The target was a bacterial Knr4/Smi1-like domain-containing protein.

Target sequence: MIDELKKKIASTKGVDFAPFGEGISDEWITKAEERLHFIFPETYKWWLKNYMGGEIYGEEIFSIYGLDFDRVVGGDVVYINELNREEGFSNSDQLVICEGEDGMFYFQKQESLTNELAVFRDGEYYASDFIKFLIKRIDG

Starting binder: MTDEEAVEIVREGMPDFRNLEALGYDPETGHYEILAEAPDPDDDESYLTVLVRVTERGRQRVYILNR

Structure prediction before any mutation:
């Protein structure tokens, strides 16, 4: 699935994942996990490290901007999730990764033998993991 | 929106950024582009050069241009 996703990213004009060549470090990912008290799925970490973040057809997939979490707004995943938790739109068992026209997408904490979490949209199952979530958003 | 409105969105949302400069609207990306300097998270006395993209709806995304 990762090889399929890479091909779709490279060939799809509406997919604008960070073009600056370097993703975010493991240190930054650990800081975000500790700040949010949420262990990120391995495929989401992979995407953060390889693409850093970006948009699919103008919809941002939240990511780590690499700046002080207390000094940024926008689609930094820590900023968004702390805001959503404070406002009651999500809770600590959820990691919001996109706020699209058709709903709010998030990982739901679950007991699992894998390092992957399903993606839900407004309480409905959407995809079995982050890679399939991205492919499904790209394909429409 | 205008370049000036986009700059004010960045200034209001991220008041610790400095030297904000509107680069204009890019019709290919659909963003207003604002050049700025952001506090370096690793050095309180240093700033990083960043590009802030602002959508027509006012959402912001920050890209670090040098480290």
């Amino acid at each position: 699935m990762i090889d399929e996703l890479k091909k779709k990213i490279a060939s799809t004009k509406g997919v604008d994942f960070a073009p600056f060549g370097e993703g975010i470090s493991d240190e930054w990912i650990t800081k975000a996990e500790e700040r949010l008290h949420f262990i990120f799925p391995e495929t989401y970490k992979w995407w953060l490290k390889n693409y850093m973040g970006g948009e699919i057809y103008g919809e941002e997939i939240f990511s780590i901007y690499g700046l002080d979490f207390d000094r940024v707004v926008g689609g930094d995943v820590v900023y968004i999730n702390e805001l959503n938790r404070e406002e009651g739109f999500s809770n600590s068992d959820q990691l919001v990764i996109c706020e699209g026209e058709d709903g709010m997408f998030y990982f739901q904490k679950q007991e699992s033998l894998t390092n992957e979490l399903a993606v839900f949209r407004d309480g409905e199952y959407y995809a079995s993991d982050f890679i399939k979530f991205l492919i499904k958003r790209i394909d429409g | 929106m205008t370049d000036e409105e986009a700059v004010e969105i960045v200034r209001e949302g991220m008041p610790d950024f400095r030297n904000l400069e509107a680069l204009g609207y890019d019709p290919e990306t659909g963003h207003y582009e604002i050049l700025a300097e952001a506090p370096d998270p690793d050095d309180d006395e240093s700033y990083l050069t960043v590009l802030v993209r602002v959508t027509e709806r006012g959402r912001q995304r920050v890209y670090i241009l040098n480290r």

Every structure and binding outcome here is a prediction drawn from a modelled interface, not a measurement.

## Design 1: position 13

Changing glycine 13 to alanine, in the binder's first helix, gave a predicted loss, so the starting binder remained the incumbent, the best design so far. Gly13 had only grazed target Val73, whereas alanine rested against it. The added contact did not help, perhaps because this spot left little room for a side chain.

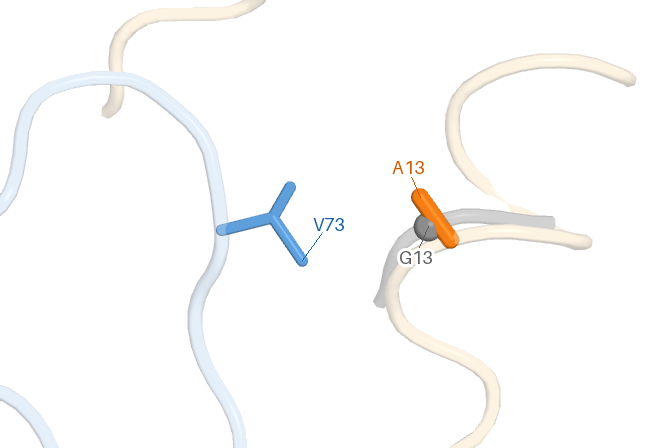
Glycine 13 to alanine beside target Val73, with the old residue in gray, the new in orange and the target in blue. Only one of the repeated predictions is pictured each time, with dashes for its possible hydrogen bonds; a bond that most other predictions lack is treated as absent in the text.

## Design 2: position 64

With isoleucine 64 changed to methionine in the binder's fourth strand, computed binding went down sharply. Both side chains lay against target Gly66 and Leu67, so the contacts did not explain the loss. Possibly the stiff, branched isoleucine fitted this surface better than the long, flexible methionine.

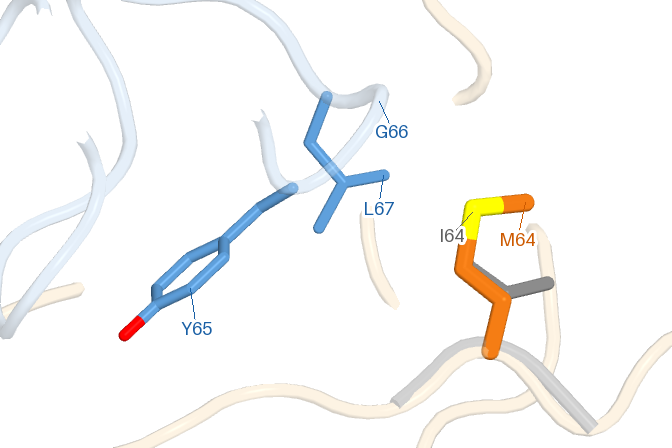
Isoleucine 64 to methionine, with target Tyr65, Gly66 and Leu67.

## Design 3: positions 17 and 60

Two substitutions, phenylalanine 17 to isoleucine in a loop and glutamine 60 to methionine in the fourth strand, made the design less likely to bind, by the model. Phe17 had brushed target Leu67, Arg71 and Val72, but Ile17 found no lasting partner. Met60 met target Val73, replacing Gln60's backbone hydrogen bond to target Tyr65. Binder Met14, Ala38 and Pro39 also lost touch with target Val72, Leu67 and Arg71, respectively. Neither substitution could be blamed alone.

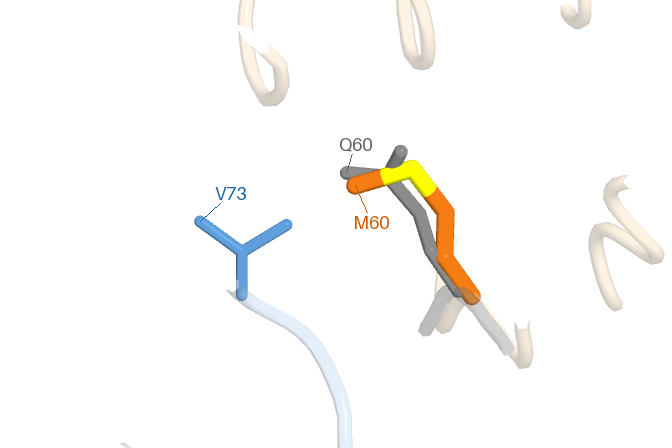
Glutamine 60 to methionine, with target Val73.

## Design 4: positions 50 and 61

Valine 50 to phenylalanine in the third strand, with arginine 61 to methionine in the fourth, produced a large predicted loss. The model could no longer place the binder reliably. Val50 had only skimmed target Leu67, but Arg61 had lain against target Gly53, Glu60 and Tyr65, forming a salt bridge with that glutamate and a hydrogen bond to target Ser63. Either the lost polar bonds or the bulky new ring could have been responsible.

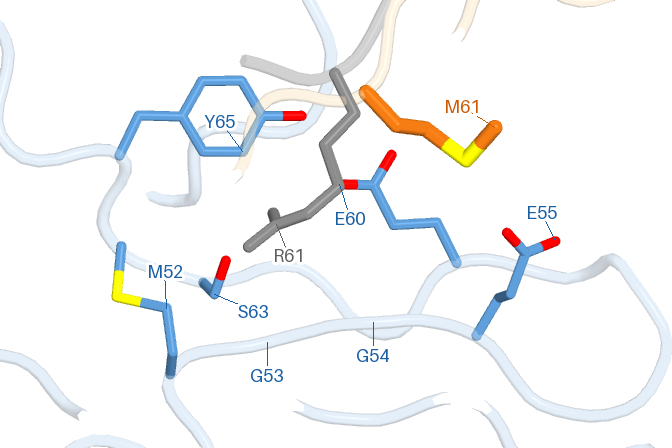
Arginine 61 to methionine, with target residues including Gly53, Glu60, Ser63 and Tyr65.

## Design 5: position 61

On its own, arginine 61 to valine was predicted to diminish binding greatly. Again, no trustworthy bound arrangement emerged. Valine's side chain cannot form hydrogen bonds, which suggested that target Glu60 needed a polar partner here.

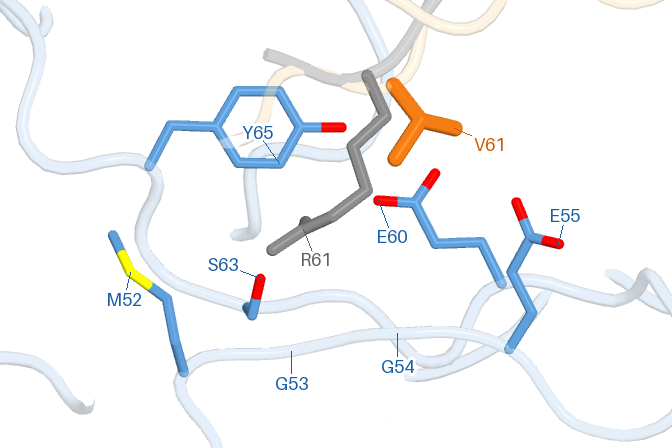
Arginine 61 to valine, with target residues including Glu55, Glu60, Ser63 and Tyr65.

## Design 6: positions 61 and 62

Computed binding fell steeply when arginine 61 to tryptophan was paired with the adjacent valine 62 to isoleucine. Ile62 kept valine's contacts with target Tyr65 and Leu67. Trp61 covered target Gly54, Glu55, Glu60 and Tyr65 but made neither of arginine's polar bonds. Covering acidic groups without bonding to them was plausibly costly, although the two substitutions were not separated.

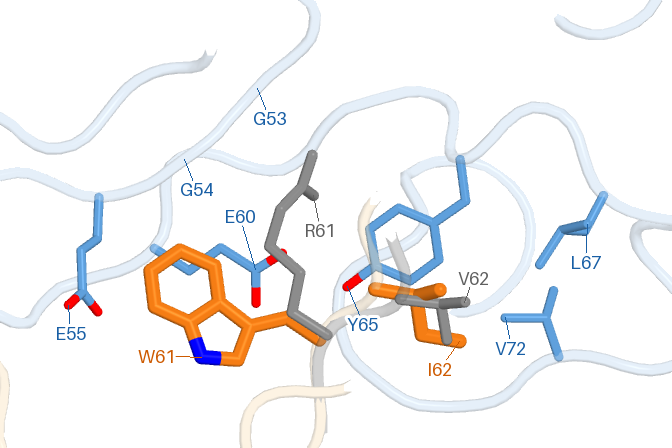
Arginine 61 to tryptophan and valine 62 to isoleucine, with target residues including Glu55, Glu60, Tyr65 and Leu67.

## Design 7: positions 39 and 59

Proline 39 to glutamine in the second strand and arginine 59 to histidine in the fourth left the design far less likely to bind, by the model. Pro39 had leaned on target Arg71, and Arg59 had formed a salt bridge with target Glu99. The new complex was too uncertain to interpret, and either substitution could have been at fault.

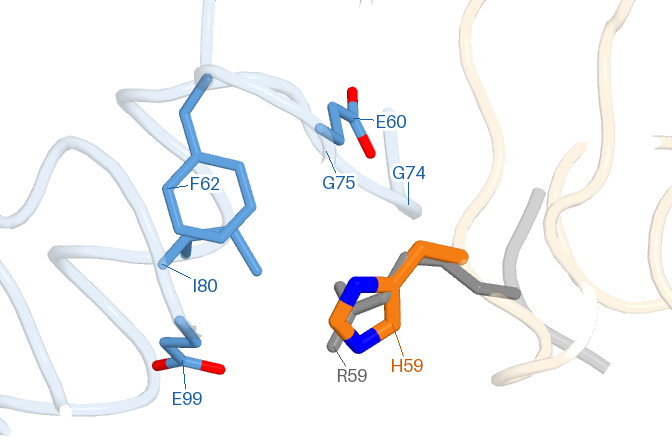
Arginine 59 to histidine, with target residues including Phe62, Ile80 and Glu99.

## Design 8: position 59

Arginine 59 to histidine alone also brought a large predicted loss. The binder again lacked a dependable placement, even with Pro39 intact. Histidine is shorter than arginine and mostly uncharged at neutral pH, so the likely cause was the loss of the salt bridge to target Glu99.

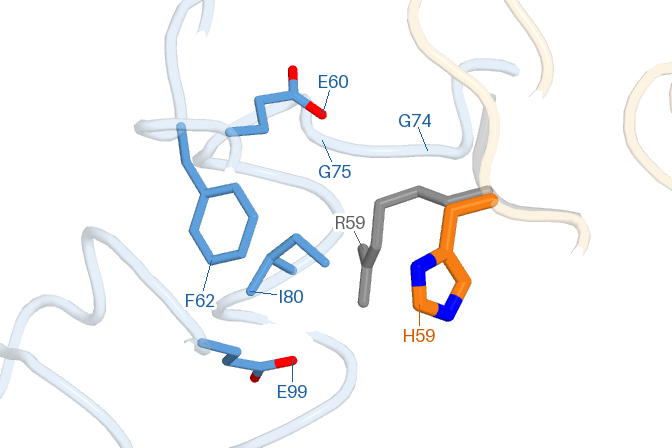
Arginine 59 to histidine, with target residues including Gly74, Gly75 and Glu99.

## Design 9: position 13

Changing glycine 13 to valine sent computed binding far down. Val13 pressed on target Val73 and binder Pro41 reached target Asp68, but binder Met14, Ala38 and Pro39 lost the same contacts as in design 3. Valine cost more than alanine had, consistent with bulk on this helix propping the surfaces apart.

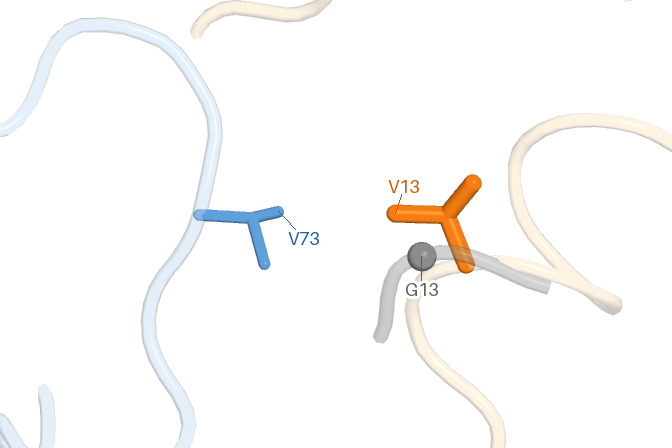
Glycine 13 to valine, with target Val73.

## Design 10: position 65

Leucine 65 to isoleucine, in the fourth strand, was predicted to boost binding, and this design became the incumbent. Both residues sat against target Phe20, but binder Gln60 gained a backbone-to-backbone hydrogen bond with target Gly75. Isoleucine branches close to the backbone and favors strands, so it may have steadied this one while preserving the hydrophobic contact.

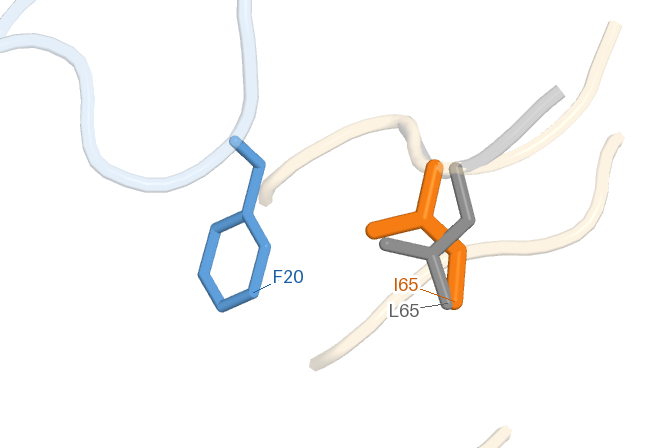
Leucine 65 to isoleucine, with target Phe20.

## Design 11: positions 17 and 51

With Ile65 carried forward, phenylalanine 17 to isoleucine and leucine 51 to isoleucine together caused a large predicted loss. Position 51, in the third strand, still met target Phe20. Phe17 had rested on target Val72 in the incumbent, whereas Ile17 held no stable contact. Binder Met14 and Pro39 parted from target Val72 and Arg71, and the bond to target Gly75 vanished. The resemblance to design 3 hinted that the aromatic ring supported its neighbors, though its role was not isolated.

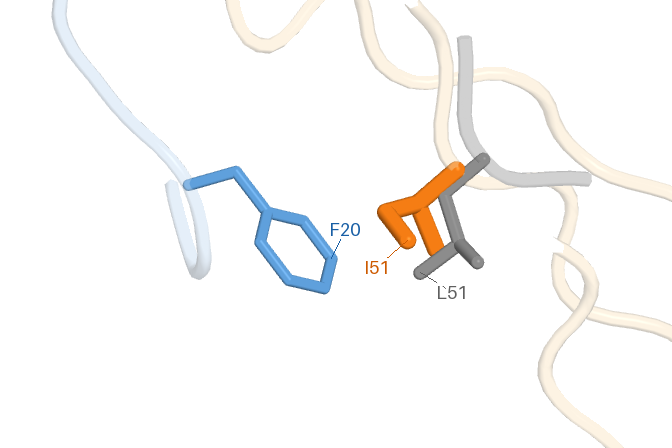
Leucine 51 to isoleucine, with target Phe20.

## Design 12: position 65

The model rated isoleucine 65 to tryptophan much less likely to bind. Trp65 still touched target Phe20, and binder Arg61 regained contact with target Gly53, so the contacts offered no clear explanation. The large ring may simply have fitted less well than a compact aliphatic group.

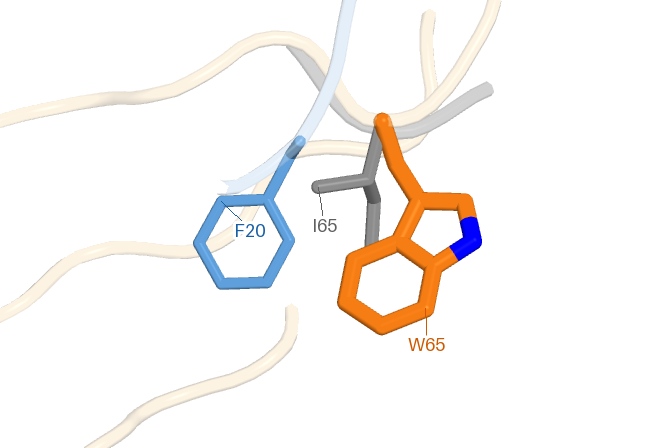
Isoleucine 65 to tryptophan, with target Phe20.

## Design 13: position 60

Glutamine 60 to arginine drove computed binding down heavily, leaving no credible bound structure. In the incumbent, Gln60 had touched target Val73 and made backbone hydrogen bonds with target Tyr65 and Gly75. A longer, charged side chain may have prevented the close approach that these bonds required.

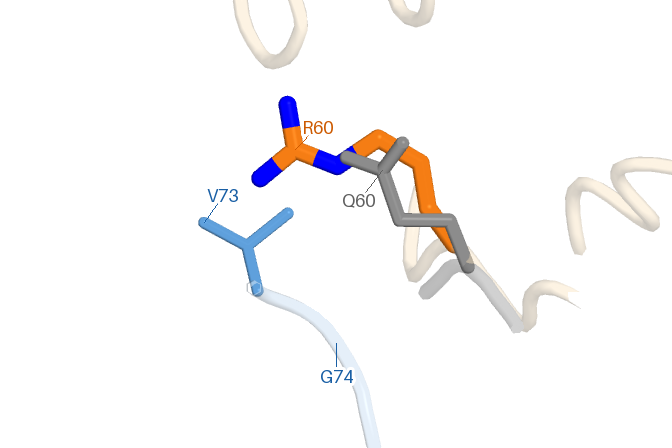
Glutamine 60 to arginine, with target Val73 and Gly74.

## Design 14: positions 13 and 17

Combining glycine 13 to leucine with phenylalanine 17 to isoleucine was predicted to diminish binding severely. Leu13 only grazed target Val73, Ile17 lost hold of target Val72, and the binder shifted. New contacts formed, including a salt bridge from binder Arg53 to target Glu55, but binder Met14, Pro39 and Arg53 left target Val72, Arg71 and Phe20, respectively. Crowding at the helix and removal of the ring could both have contributed.

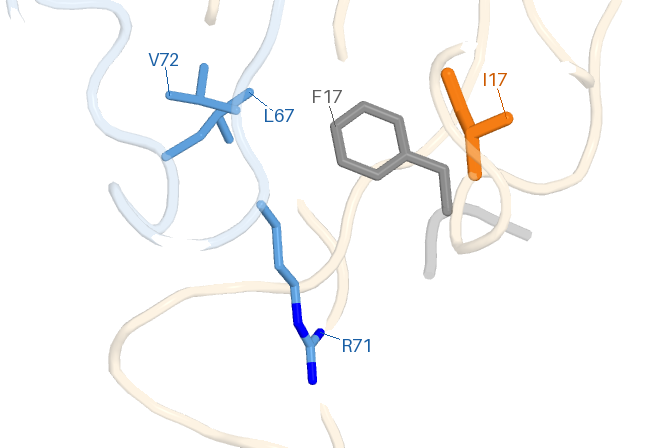
Phenylalanine 17 to isoleucine, with target Leu67, Arg71 and Val72.

## Design 15: positions 31 and 61

Histidine 31 to lysine in the second strand, together with arginine 61 to serine, yielded a predicted gain, and both were carried into the new incumbent. His31 had hydrogen-bonded to target Glu55. Lys31 made a salt bridge there and also lay against target Gly58, hydrogen-bonding to its backbone. Ser61 gave up arginine's broad contacts but offered target Glu60 a hydrogen bond.

Binder Arg53 gained a salt bridge to target Glu55, while binder Tyr63 hydrogen-bonded to the same glutamate and settled on target Gly54. These gains apparently outweighed lost links from binder Pro39, Arg53 and Gln60 to target Arg71, Phe20 and Tyr65, respectively. Lysine may have supplied charge while serine freed space and stayed polar, but the credit belonged to the pair.

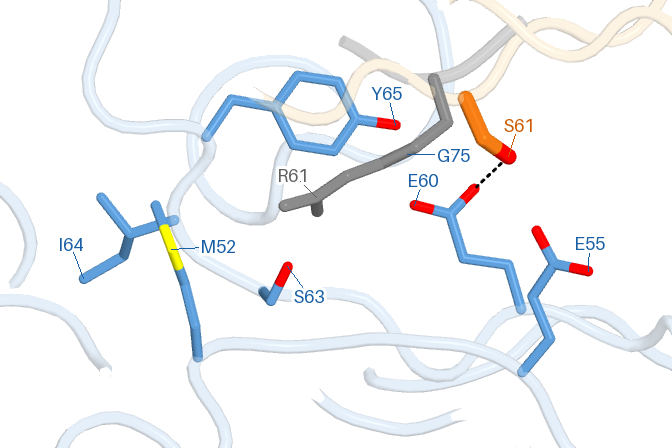
Arginine 61 to serine, with target residues including Glu55, Glu60, Ser63 and Tyr65.

## Design 16: position 67

Arginine 67 to glutamine, at the binder's C-terminus, left computed binding essentially unchanged, and the incumbent stayed. Neither residue engaged the target consistently, which probably explained why the charge mattered little.

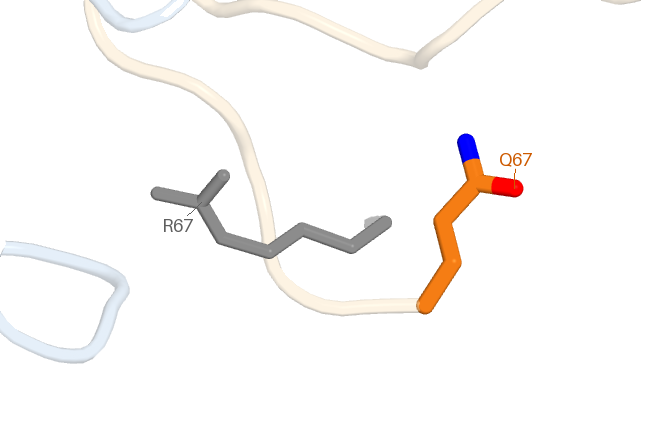
Arginine 67 to glutamine, with the old binder overlaid on the new pose and no target residue near enough to draw.

## What the predictions favored

The best design overall was design 15, which was more likely to bind than the starting binder, by the model. It carried histidine 31 to lysine, arginine 61 to serine and leucine 65 to isoleucine.

Final binder: MTDEEAVEIVREGMPDFRNLEALGYDPETGKYEILAEAPDPDDDESYLTVLVRVTERGRQSVYIINR

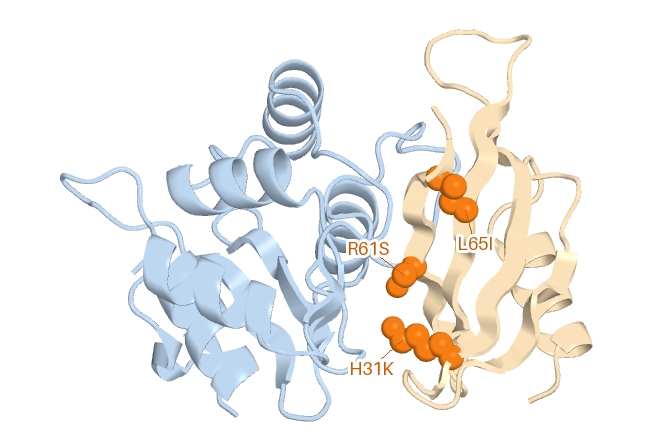
The whole final complex, with the target in pale blue, the binder in pale orange and the substituted side chains as orange spheres.

The predictions favored charged and polar partners for the target's acidic residues. In the confidently modelled final interface, binder Arg59 paired with target Glu99, binder Lys31 with target Glu55, and binder Arg53 with target Asp16 and Glu55. Binder position 61 did best with a side chain that bonded to target Glu60, either arginine or, alongside Lys31, serine. The binder's own Asp16 paired with target Arg71.

They also favored well-fitted hydrophobic side chains, especially along the fourth strand. Binder Leu51, Tyr63 and Ile65 gathered around target Phe20, and binder Val62 met target Tyr65. Binder Ala38, Pro41 and Ile64 covered target Leu67, while binder Met14 lay on target Val72 and Val73.

The model disfavored added bulk at binder Gly13, histidine at 59, arginine at 60, hydrophobic residues at 61, methionine at 64 and tryptophan at 65. Keeping Phe17 also looked prudent, although it was only ever replaced alongside another substitution.